# Substitutions in an antibody Fv against an HPr family phosphocarrier protein

The target is an HPr family phosphocarrier protein from a Planctomycetales bacterium.

Target sequence: MASKSGSRIVTVTNPEGLHLRPANALASLAKDFSSAVQVSHRGETVDGKSIMSLATLGAGQGVRLTIFATGEDAEEALDAIEALFADGFGENHDQTQETNQTQVGNDP

Starting Fv (heavy chain H: and light chain L:, each numbered sequentially; target residues take no prefix): VH: EVQLVESGPALVKPTQTLTLTCSFSGFSLSTDIIIISWIRQPPGKALEWLALIVDVGDFRYITYSSSLKTRLTISKDTSKSQVVLTMTNMDPVDTATYYCARVEIDDDEVSMGFALWGRGTLVTVSS VL: QPVLTQPPSASGTPGQRVTISCSGSSSDTRIGNVSWYQQVPGTAPKLLIYGNDKRPSGVPDRFSGSKSATSASLAISGLQSEDEADYYCAAPIPDSPDFTVFGGGTKLTVL

Modelled complex:
């Protein structure tokens, strides 16, 4: 069967953006798939399996990126990557945890 | 031959600002991305990550330990092959050996590590 | 304070296999890719394992790493007297925005 291809638009939601830690997470996840993965920002397209290429996009919080995948598992790759962005690379809770230090109980 | 050497004062008084320099050489042979991190270790205690700087072409990224970020500044002096860490308002609890280390990225394995460490420099904070 | 948990000590005799664990603060805490460092007292740490299970050039294959979603393990087979050192894991964890977090360290004694 011919290779499948697709794309998704994702948003960087984590406060510090696509720096080395989330770039590593994205590249590691993409590496699990046989499909080629590319990430595009403002017309610049980079390899989604390269930590440094992803980090150098300079994509801050609120930036929208286009993810392309081509290969037998392209849809699975796109679904997984979309979920990773939606989770904020595990960094969204950091803002909530650090600022949300009120007591859990309303009243004893 | 790639080398990292930390330099700075051995003794600092409380409230003073610490300035540490990481000098590196041999990197011109690699011409690769230079990623430098600072880590400290109080005597008899665990390693603690402090800061990281990436400086590649037009791209520059800096990140700090969340618990210390208001006290830390990291910068790179490309003309001297040096990375400088400044830490304000030193306290006796900041007594530690301070290391600089190079982060190496393995894009084939999609992983990273502190692959090369300096020898460390002991900074004592005492009245 | 998010930290990685390691046993504070481990021991073995020459030739034995020893493992050192590394985990988040709870059984549900996922950890990122783990690296391991060996530190002989009085010296700088040395990278032993990166990417959970990869060895840099020059590290003997008797050192091995493994990882699950929430924990990691360093194994040292064929224990030798020169393996007596402190061992640290490092990984990003969801409890912290920091680039990485170190474990508390494990002092390995070779008996």
């Amino acid at each position: 069967m011919a290779s499948k291809s697709g794309s998704r638009i994702v948003t960087v939601t984590n406060p510090e953006g696509l720096h080395l830690r989330p770039a590593n997470a994205l590249a590691s996840l993409a590496k699990d798939f046989s499909s080629a993965v590319q990430v595009s920002h403002r017309g610049e397209t980079v390899d989604g399996k390269s930590i440094m290429s992803l980090a150098t996009l300079g994509a801050g919080q609120g930036v929208r990126l286009t993810i392309f995948a081509t290969g037998e598992d392209a849809e699975e790759a796109l679904d997984a990557i979309e979920a990773l962005f939606a989770d904020g690379f595990g960094e969204n809770h950091d803002q909530t945890q650090e600022t949300n230090q009120t007591q859990v109980g309303n009243d004893p | 031959e790639v080398q990292l050497v930390e330099s700075g004062p051995a003794l600092v008084k409380p409230t003073q600002t610490l300035t540490l320099t990481c000098s590196f050489s041999g990197f011109s042979l690699s011409t690769d991305i230079i990623i430098i991190s600072w880590i400290r270790q109080p005597p008899g205690k665990a390693l603690e990550w402090l800061a990281l700087i990436v400086d590649v072409g037009d791209f520059r990224y800096i990140t700090y330990s969340s618990s210390l970020k208001t006290r830390l500044t990291i910068s790179k002096d490309t003309s001297k092959s040096q990375v400088v860490l400044t830490m304000t308002n030193m306290d006796p609890v900041d007594t530690a050996t301070y290391y600089c280390a190079r982060v190496e990225i393995d894009d084939d394995e999609v992983s990273m590590g502190f692959a090369l460490w300096g020898r460390g420099t002991l900074v004592t904070v005492s009245s | 304070q998010p930290v990685l948990t390691q046993p504070p000590s481990a021991s073995g005799t020459p030739g034995q296999r020893v493992t050192i664990s590394c985990s988040g603060s709870s059984s549900d805490t996922r950890i990122g890719n783990v690296s391991w460092y060996q530190q002989v007292p009085g010296t700088a740490p040395k990278l032993l394992i990166y990417g959970n299970d990869k060895r840099p050039s020059g590290v003997p294959d008797r050192f091995s790493g493994s990882k699950s979603a929430t924990s990691a393990s360093l194994a040292i087979s064929g224990l030798q007297s020169e393996d007596e050192a402190d061992y640290y894991c490092a990984a990003p964890i969801p409890d912290s925005p920091d680039f990485t977090v170190f474990g508390g360290g494990t002092k390995l004694t070779v008996l």

All structures and effects on binding are computed estimates, untested by experiment.

## Trial 1: H:Asp108→Ser / H:Ser111→Ala / L:Asn33→Thr / L:Pro94→Gly

In CDR-H3, the H:Asp108 backbone hydrogen-bonds to Lys31, and H:Ser111 grazes Asn24 and Ile51. L:Asn33 in CDR-L1 hydrogen-bonds to Ser28, while L:Pro94 in CDR-L3 brushes Arg21, Gly90, His93 and Asp94.

On this prediction, the substitutions would weaken binding. No reliable pose emerges, though glycine in place of proline may loosen CDR-L3.

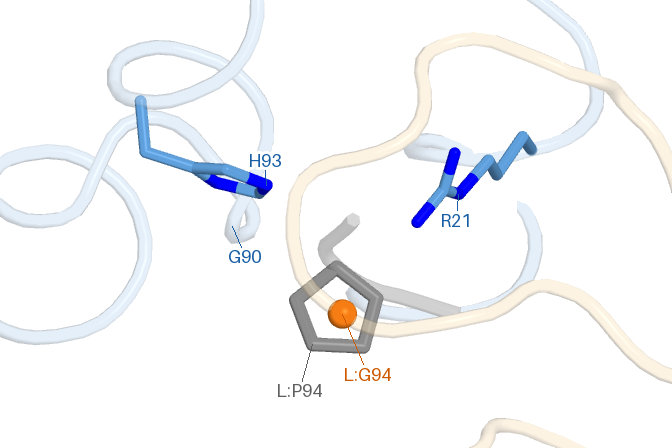
L:Pro94→Gly overlaid on the earlier pose near Arg21, Gly90 and His93, with the old side chain gray, the new orange and target residues blue. In every panel, a dashed line is a polar contact in that particular model; some don't hold up in repeat predictions, and the text doesn't count them.

## Trial 2: H:Ile33→Pro / H:Glu104→Leu / H:Val110→Thr / L:Ile93→Ser

H:Ile33 in CDR-H1 rests on Met52, and H:Glu104 has no lasting contact. H:Val110 lies against Ala27, Ser28, Lys31 and Ile51, its backbone bonding to Ser28. The L:Ile93 backbone bonds to Arg21.

The set is a predicted loss for binding. Its placement is uncertain; proline could distort the loop facing Met52.

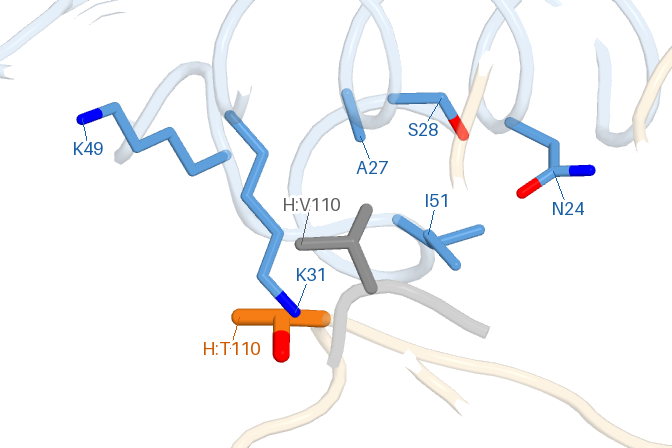
H:Val110→Thr near Ala27, Ser28, Lys31 and Ile51.

## Trial 3: H:Val56→Met / H:Tyr61→Thr / L:Pro94→Asn / L:Ser96→Tyr

In CDR-H2, H:Val56 grazes Met52, and H:Tyr61 both packs against and hydrogen-bonds to His19. L:Pro94 makes only glancing contacts, while the L:Ser96 backbone bonds to Arg21 and Asp94.

As modeled, this is a large loss for binding, with no dependable pose. Threonine may be too short to replace the tyrosine ring at His19.

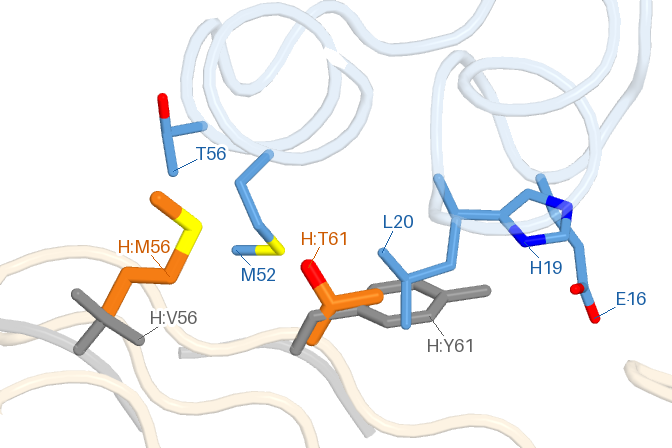
H:Tyr61→Thr / H:Val56→Met overlaid on the earlier pose near His19, Leu20 and Met52.

## Trial 4: H:Phe59→Met / H:Tyr61→Ser / H:Asp107→Val / L:Pro97→Asp

H:Phe59 covers Ala55 and Thr56, and H:Tyr61 engages His19. H:Asp107 hydrogen-bonds to Ser50 and the Ile51 backbone, while L:Pro97 leans on Asp94.

The binder bearing these substitutions is predicted to underperform the running best. Its pose is unresolved, but valine lacks the carboxylate's hydrogen bonding, and a new aspartate might repel Asp94.

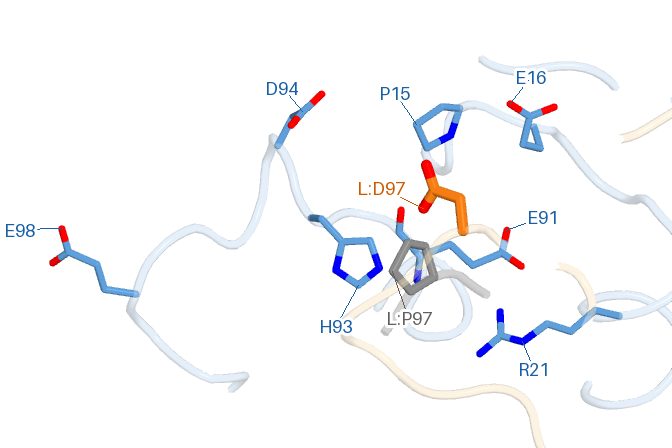
L:Pro97→Asp near Arg21, Glu91 and Asp94.

## Trial 5: H:Val54→Ile / H:Tyr61→His / H:Asp107→Arg / L:Asp95→Leu

H:Val54 in CDR-H2 touches Leu20, H:Tyr61 meets His19, and H:Asp107 bonds to Ser50 and Ile51. L:Asp95 only skims Asp94.

This variant probably binds less strongly, according to the model, which cannot place it with confidence. Arginine, a hydrogen-bond donor, seems a poor substitute for an acceptor facing the Ile51 backbone.

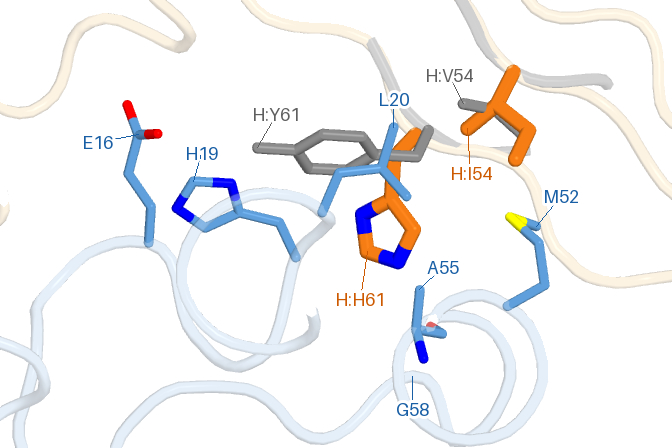
H:Tyr61→His / H:Val54→Ile overlaid on the earlier pose near His19, Leu20 and Met52.

## Trial 6: H:Ile35→Ser / H:Tyr61→Lys / H:Val110→Leu / L:Pro94→Ile

H:Ile35 packs against Leu20 and H:Tyr61 against His19. H:Val110 sits between Ile51 and the helix carrying Ser28, while L:Pro94 lightly touches Arg21 and the Gly90 loop.

For this variant, predicted binding deteriorates sharply, and no trustworthy pose results. Serine may leave Leu20 poorly covered. Every H:Tyr61 replacement has accompanied a loss, though never in isolation.

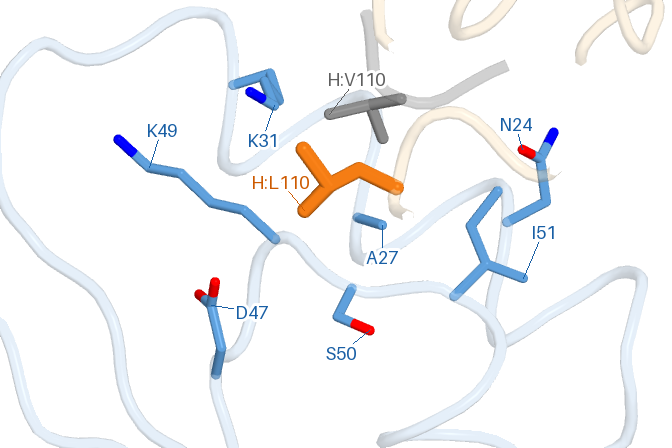
H:Val110→Leu near Ala27, Lys31 and Ile51.

## Trial 7: H:Val54→Phe / H:Val110→Thr / L:Asn33→Gly

H:Val54 packs only against Leu20. H:Val110 contacts Ala27, Ser28, Lys31 and Ile51, and L:Asn33 hydrogen-bonds to Ser28.

On this prediction, the substitutions would make binding much stronger, and the variant becomes the running best.

The pose shifts, and H:Phe54 spans Leu20, Met52 and Ala55, plausibly filling a hydrophobic patch too broad for valine. H:Thr110 keeps Ala27 and Ser28, while L:Gly33 gives up its contact. H:Tyr61 trades its His19 hydrogen bond for one to the Ala55 backbone. The same threonine appeared in trial 2, so it does not ensure a gain.

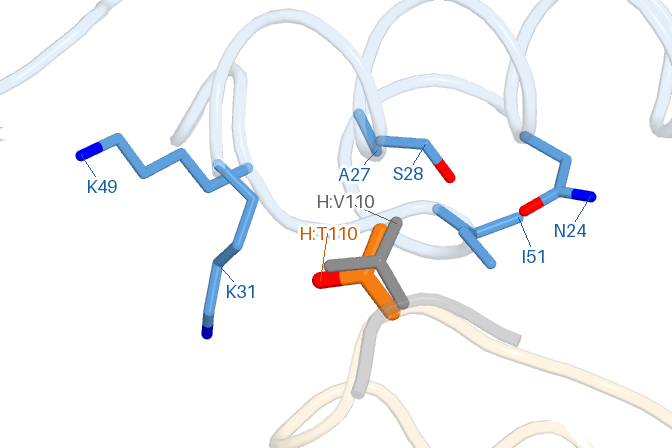
H:Val110→Thr near Ala27, Ser28, Lys31 and Ile51.

## Trial 8: H:Leu52→Phe / H:Phe54→Leu / H:Gly57→Ser

All three sit in CDR-H2. H:Leu52 touches Leu20, H:Phe54 spans Leu20, Met52 and Ala55, and H:Gly57 grazes Val104.

The combination is a large predicted loss for binding. No convincing pose forms; moving the ring from one position to the other may crowd Leu20 while uncovering Met52.

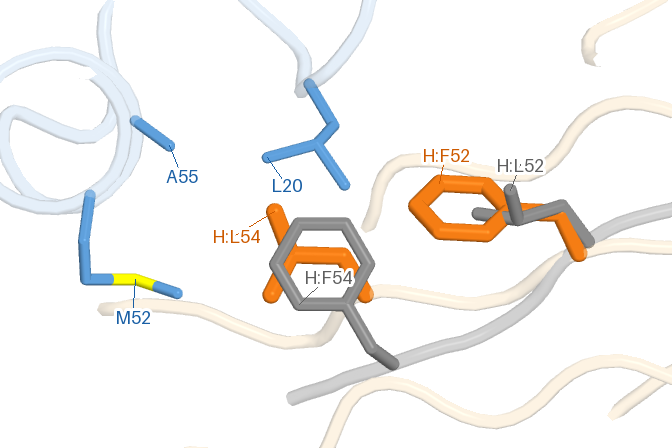
H:Phe54→Leu / H:Leu52→Phe near Leu20, Met52 and Ala55.

## Trial 9: H:Ile33→Leu / H:Ile105→Pro / L:Asp98→Asn

H:Ile33 rests on Met52, and H:Ile105 in CDR-H3 on Ile51 and Met52. The L:Asp98 backbone hydrogen-bonds to Arg21.

Judging by the model, this is a severe loss for binding. The pose is undetermined, but proline could both reshape CDR-H3 and reduce its cover of those hydrophobic residues.

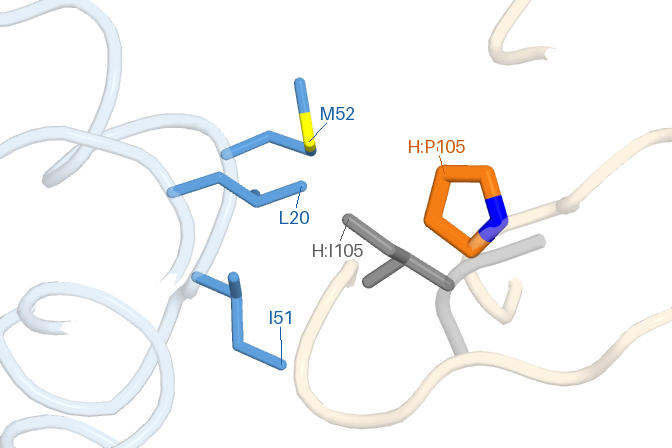
H:Ile105→Pro near Leu20, Ile51 and Met52.

## Trial 10: H:Asp55→Trp / H:Phe59→Tyr / H:Thr110→Ser / L:Pro94→His

H:Asp55 has no persistent contact, and H:Phe59 lies along Thr56, Leu57 and Gly58. H:Thr110 holds Ala27 and Ser28, while L:Pro94 brushes Arg21, Gly90 and His93.

The binder bearing this set is predicted to fall far short of the running best.

In a shifted pose, H:Tyr59 reaches Val104, H:Ser110 Lys31 and L:His94 Leu84, while H:Trp55 finds no partner. H:Ile35 and H:Leu52 both leave Leu20, and the new contacts apparently fail to compensate.

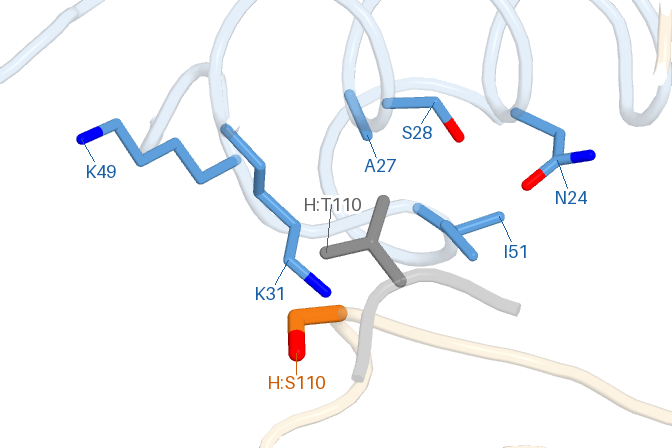
H:Thr110→Ser near Ala27, Ser28 and Lys31.

## Trial 11: H:Ile33→Leu / H:Phe54→Met / H:Asp55→Ile / L:Phe99→Leu

H:Ile33 and H:Phe54 share Met52, while H:Phe54 and L:Phe99 of CDR-L3 share Leu20. H:Asp55 makes no steady contact.

This variant probably binds far less strongly, by the model's estimate, and has no settled pose. Flexible aliphatic chains may cover Leu20 less well than the two rigid rings.

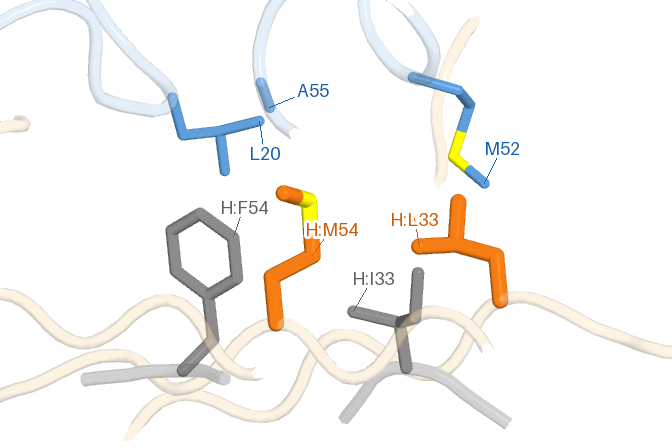
H:Phe54→Met / H:Ile33→Leu near Leu20, Met52 and Ala55.

## Trial 12: H:Phe59→Ile / H:Glu109→Gly / L:Gly32→Leu / L:Pro92→Leu

H:Phe59 lies along Thr56, Leu57 and Gly58, and L:Pro92 in CDR-L3 touches Arg21. Neither H:Glu109 in CDR-H3 nor L:Gly32 in CDR-L1 has a stable partner.

For this variant, predicted binding improves, making it the running best.

The pose moves again. L:Leu32 covers Ala25, Ser28 and Leu29, and L:Leu92 covers Arg21, Asn24 and Ala25, so both lie along one helix. H:Gly109 forms a backbone-to-backbone hydrogen bond with Ile51, and framework L:Lys67 forms a salt bridge with Asp32. These gains seem to outweigh the disengagement of H:Ile59, lost H:Tyr61 contacts and the approach of L:Lys54 to the like-charged Lys31.

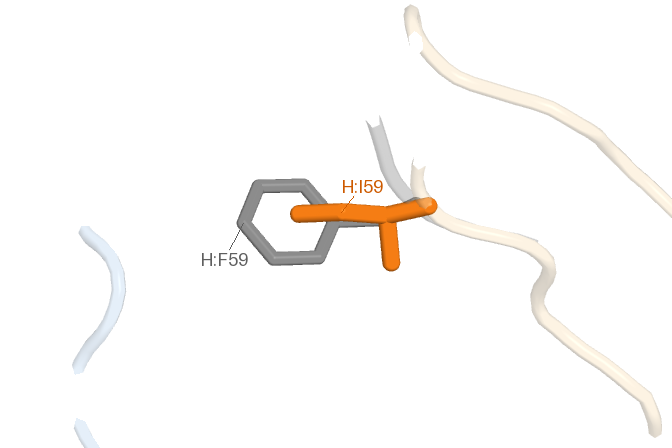
H:Phe59→Ile, with the earlier binder overlaid on the new pose and no target residue near enough to draw.

## Trial 13: H:Val56→Tyr / L:Ile93→Ser / L:Pro94→Leu / L:Thr100→Met

H:Val56 grazes Thr56, and the L:Ile93 backbone bonds to Arg21. L:Pro94 skims several residues, including Leu84 and Phe89, while L:Thr100 has no regular contact.

On this prediction, the substitutions would strengthen binding, and all are carried forward.

H:Tyr56 packs against Met52 and Thr56, and L:Leu94 against Leu84 and Phe89, probably burying more nonpolar surface. L:Ser93 preserves the backbone bond, L:Met100 brushes Asn24, and L:Asp95 no longer sits near the like-charged Asp87. Isoleucine at L:94 accompanied a loss in trial 6, so shape or context may matter as well as hydrophobicity.

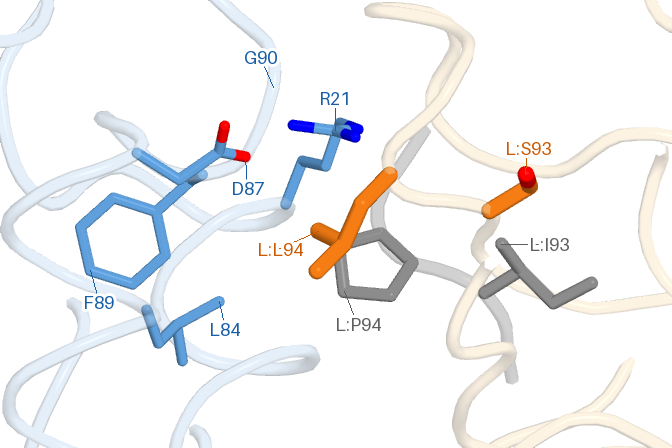
L:Pro94→Leu / L:Ile93→Ser near Arg21, Leu84 and Phe89.

## Trial 14: H:Ile33→Leu / H:Leu52→Ser / L:Gly51→Ile / L:Asp98→Asn

H:Ile33 contacts Met52 and H:Leu52 contacts Leu20. L:Gly51 in CDR-L2 grazes Lys31, and the L:Asp98 backbone bonds to Arg21.

The set is a large predicted loss for binding.

H:Leu33 and L:Asn98 retain their contacts, and L:Ile51 packs against Lys31. However, H:Ser52 lets go of Leu20 and H:Ile105 leaves Met52. Thinner hydrophobic packing is the likeliest cause, though neutralizing an aspartate near Arg21 may contribute.

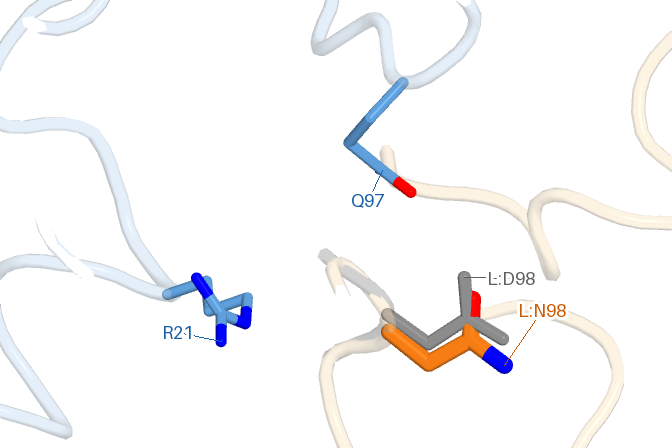
L:Asp98→Asn near Arg21 and Gln97.

## The resulting design

The best design overall combines the substitutions of trials 7, 12 and 13. It is predicted to bind far better than the start, with a confidently modeled interface.

Final sequence: VH: EVQLVESGPALVKPTQTLTLTCSFSGFSLSTDIIIISWIRQPPGKALEWLALIFDYGDIRYITYSSSLKTRLTISKDTSKSQVVLTMTNMDPVDTATYYCARVEIDDDGTSMGFALWGRGTLVTVSS VL: QPVLTQPPSASGTPGQRVTISCSGSSSDTRILGVSWYQQVPGTAPKLLIYGNDKRPSGVPDRFSGSKSATSASLAISGLQSEDEADYYCAALSLDSPDFMVFGGGTKLTVL

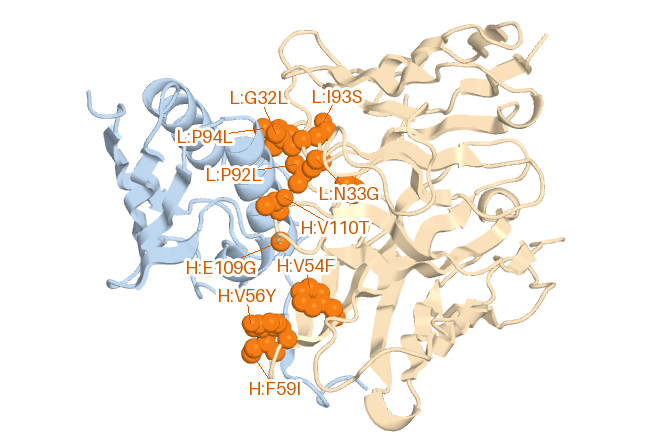
The final complex, with the target pale blue, the binder pale orange and side chains that differ from the start as orange spheres.

## What the target wants from a binder

The predictions favor close hydrophobic cover of Leu20, Ile51 and Met52. This comes from aliphatic side chains at H:33, H:52, H:105 and H:112 and aromatic rings at H:54, H:56 and L:99, with H:Tyr61 alongside at His19.

They also favor leucines at L:32 and L:92 along the helix from Arg21 to Leu29, and at L:94 against Leu84 and Phe89. Polar recognition rests largely on backbone: CDR-L3 bonds to Arg21 through L:93 and L:96 to L:98, and H:Gly109 bonds to Ile51. Among side chains, H:Ser111 hydrogen-bonds to Lys31 and L:Lys67 pairs with Asp32.

The models discourage small polar residues facing Leu20, prolines beside Met52, and removal of the rings at H:54, H:61 or L:99. Because every substitution came with others, these preferences remain inferences from combinations.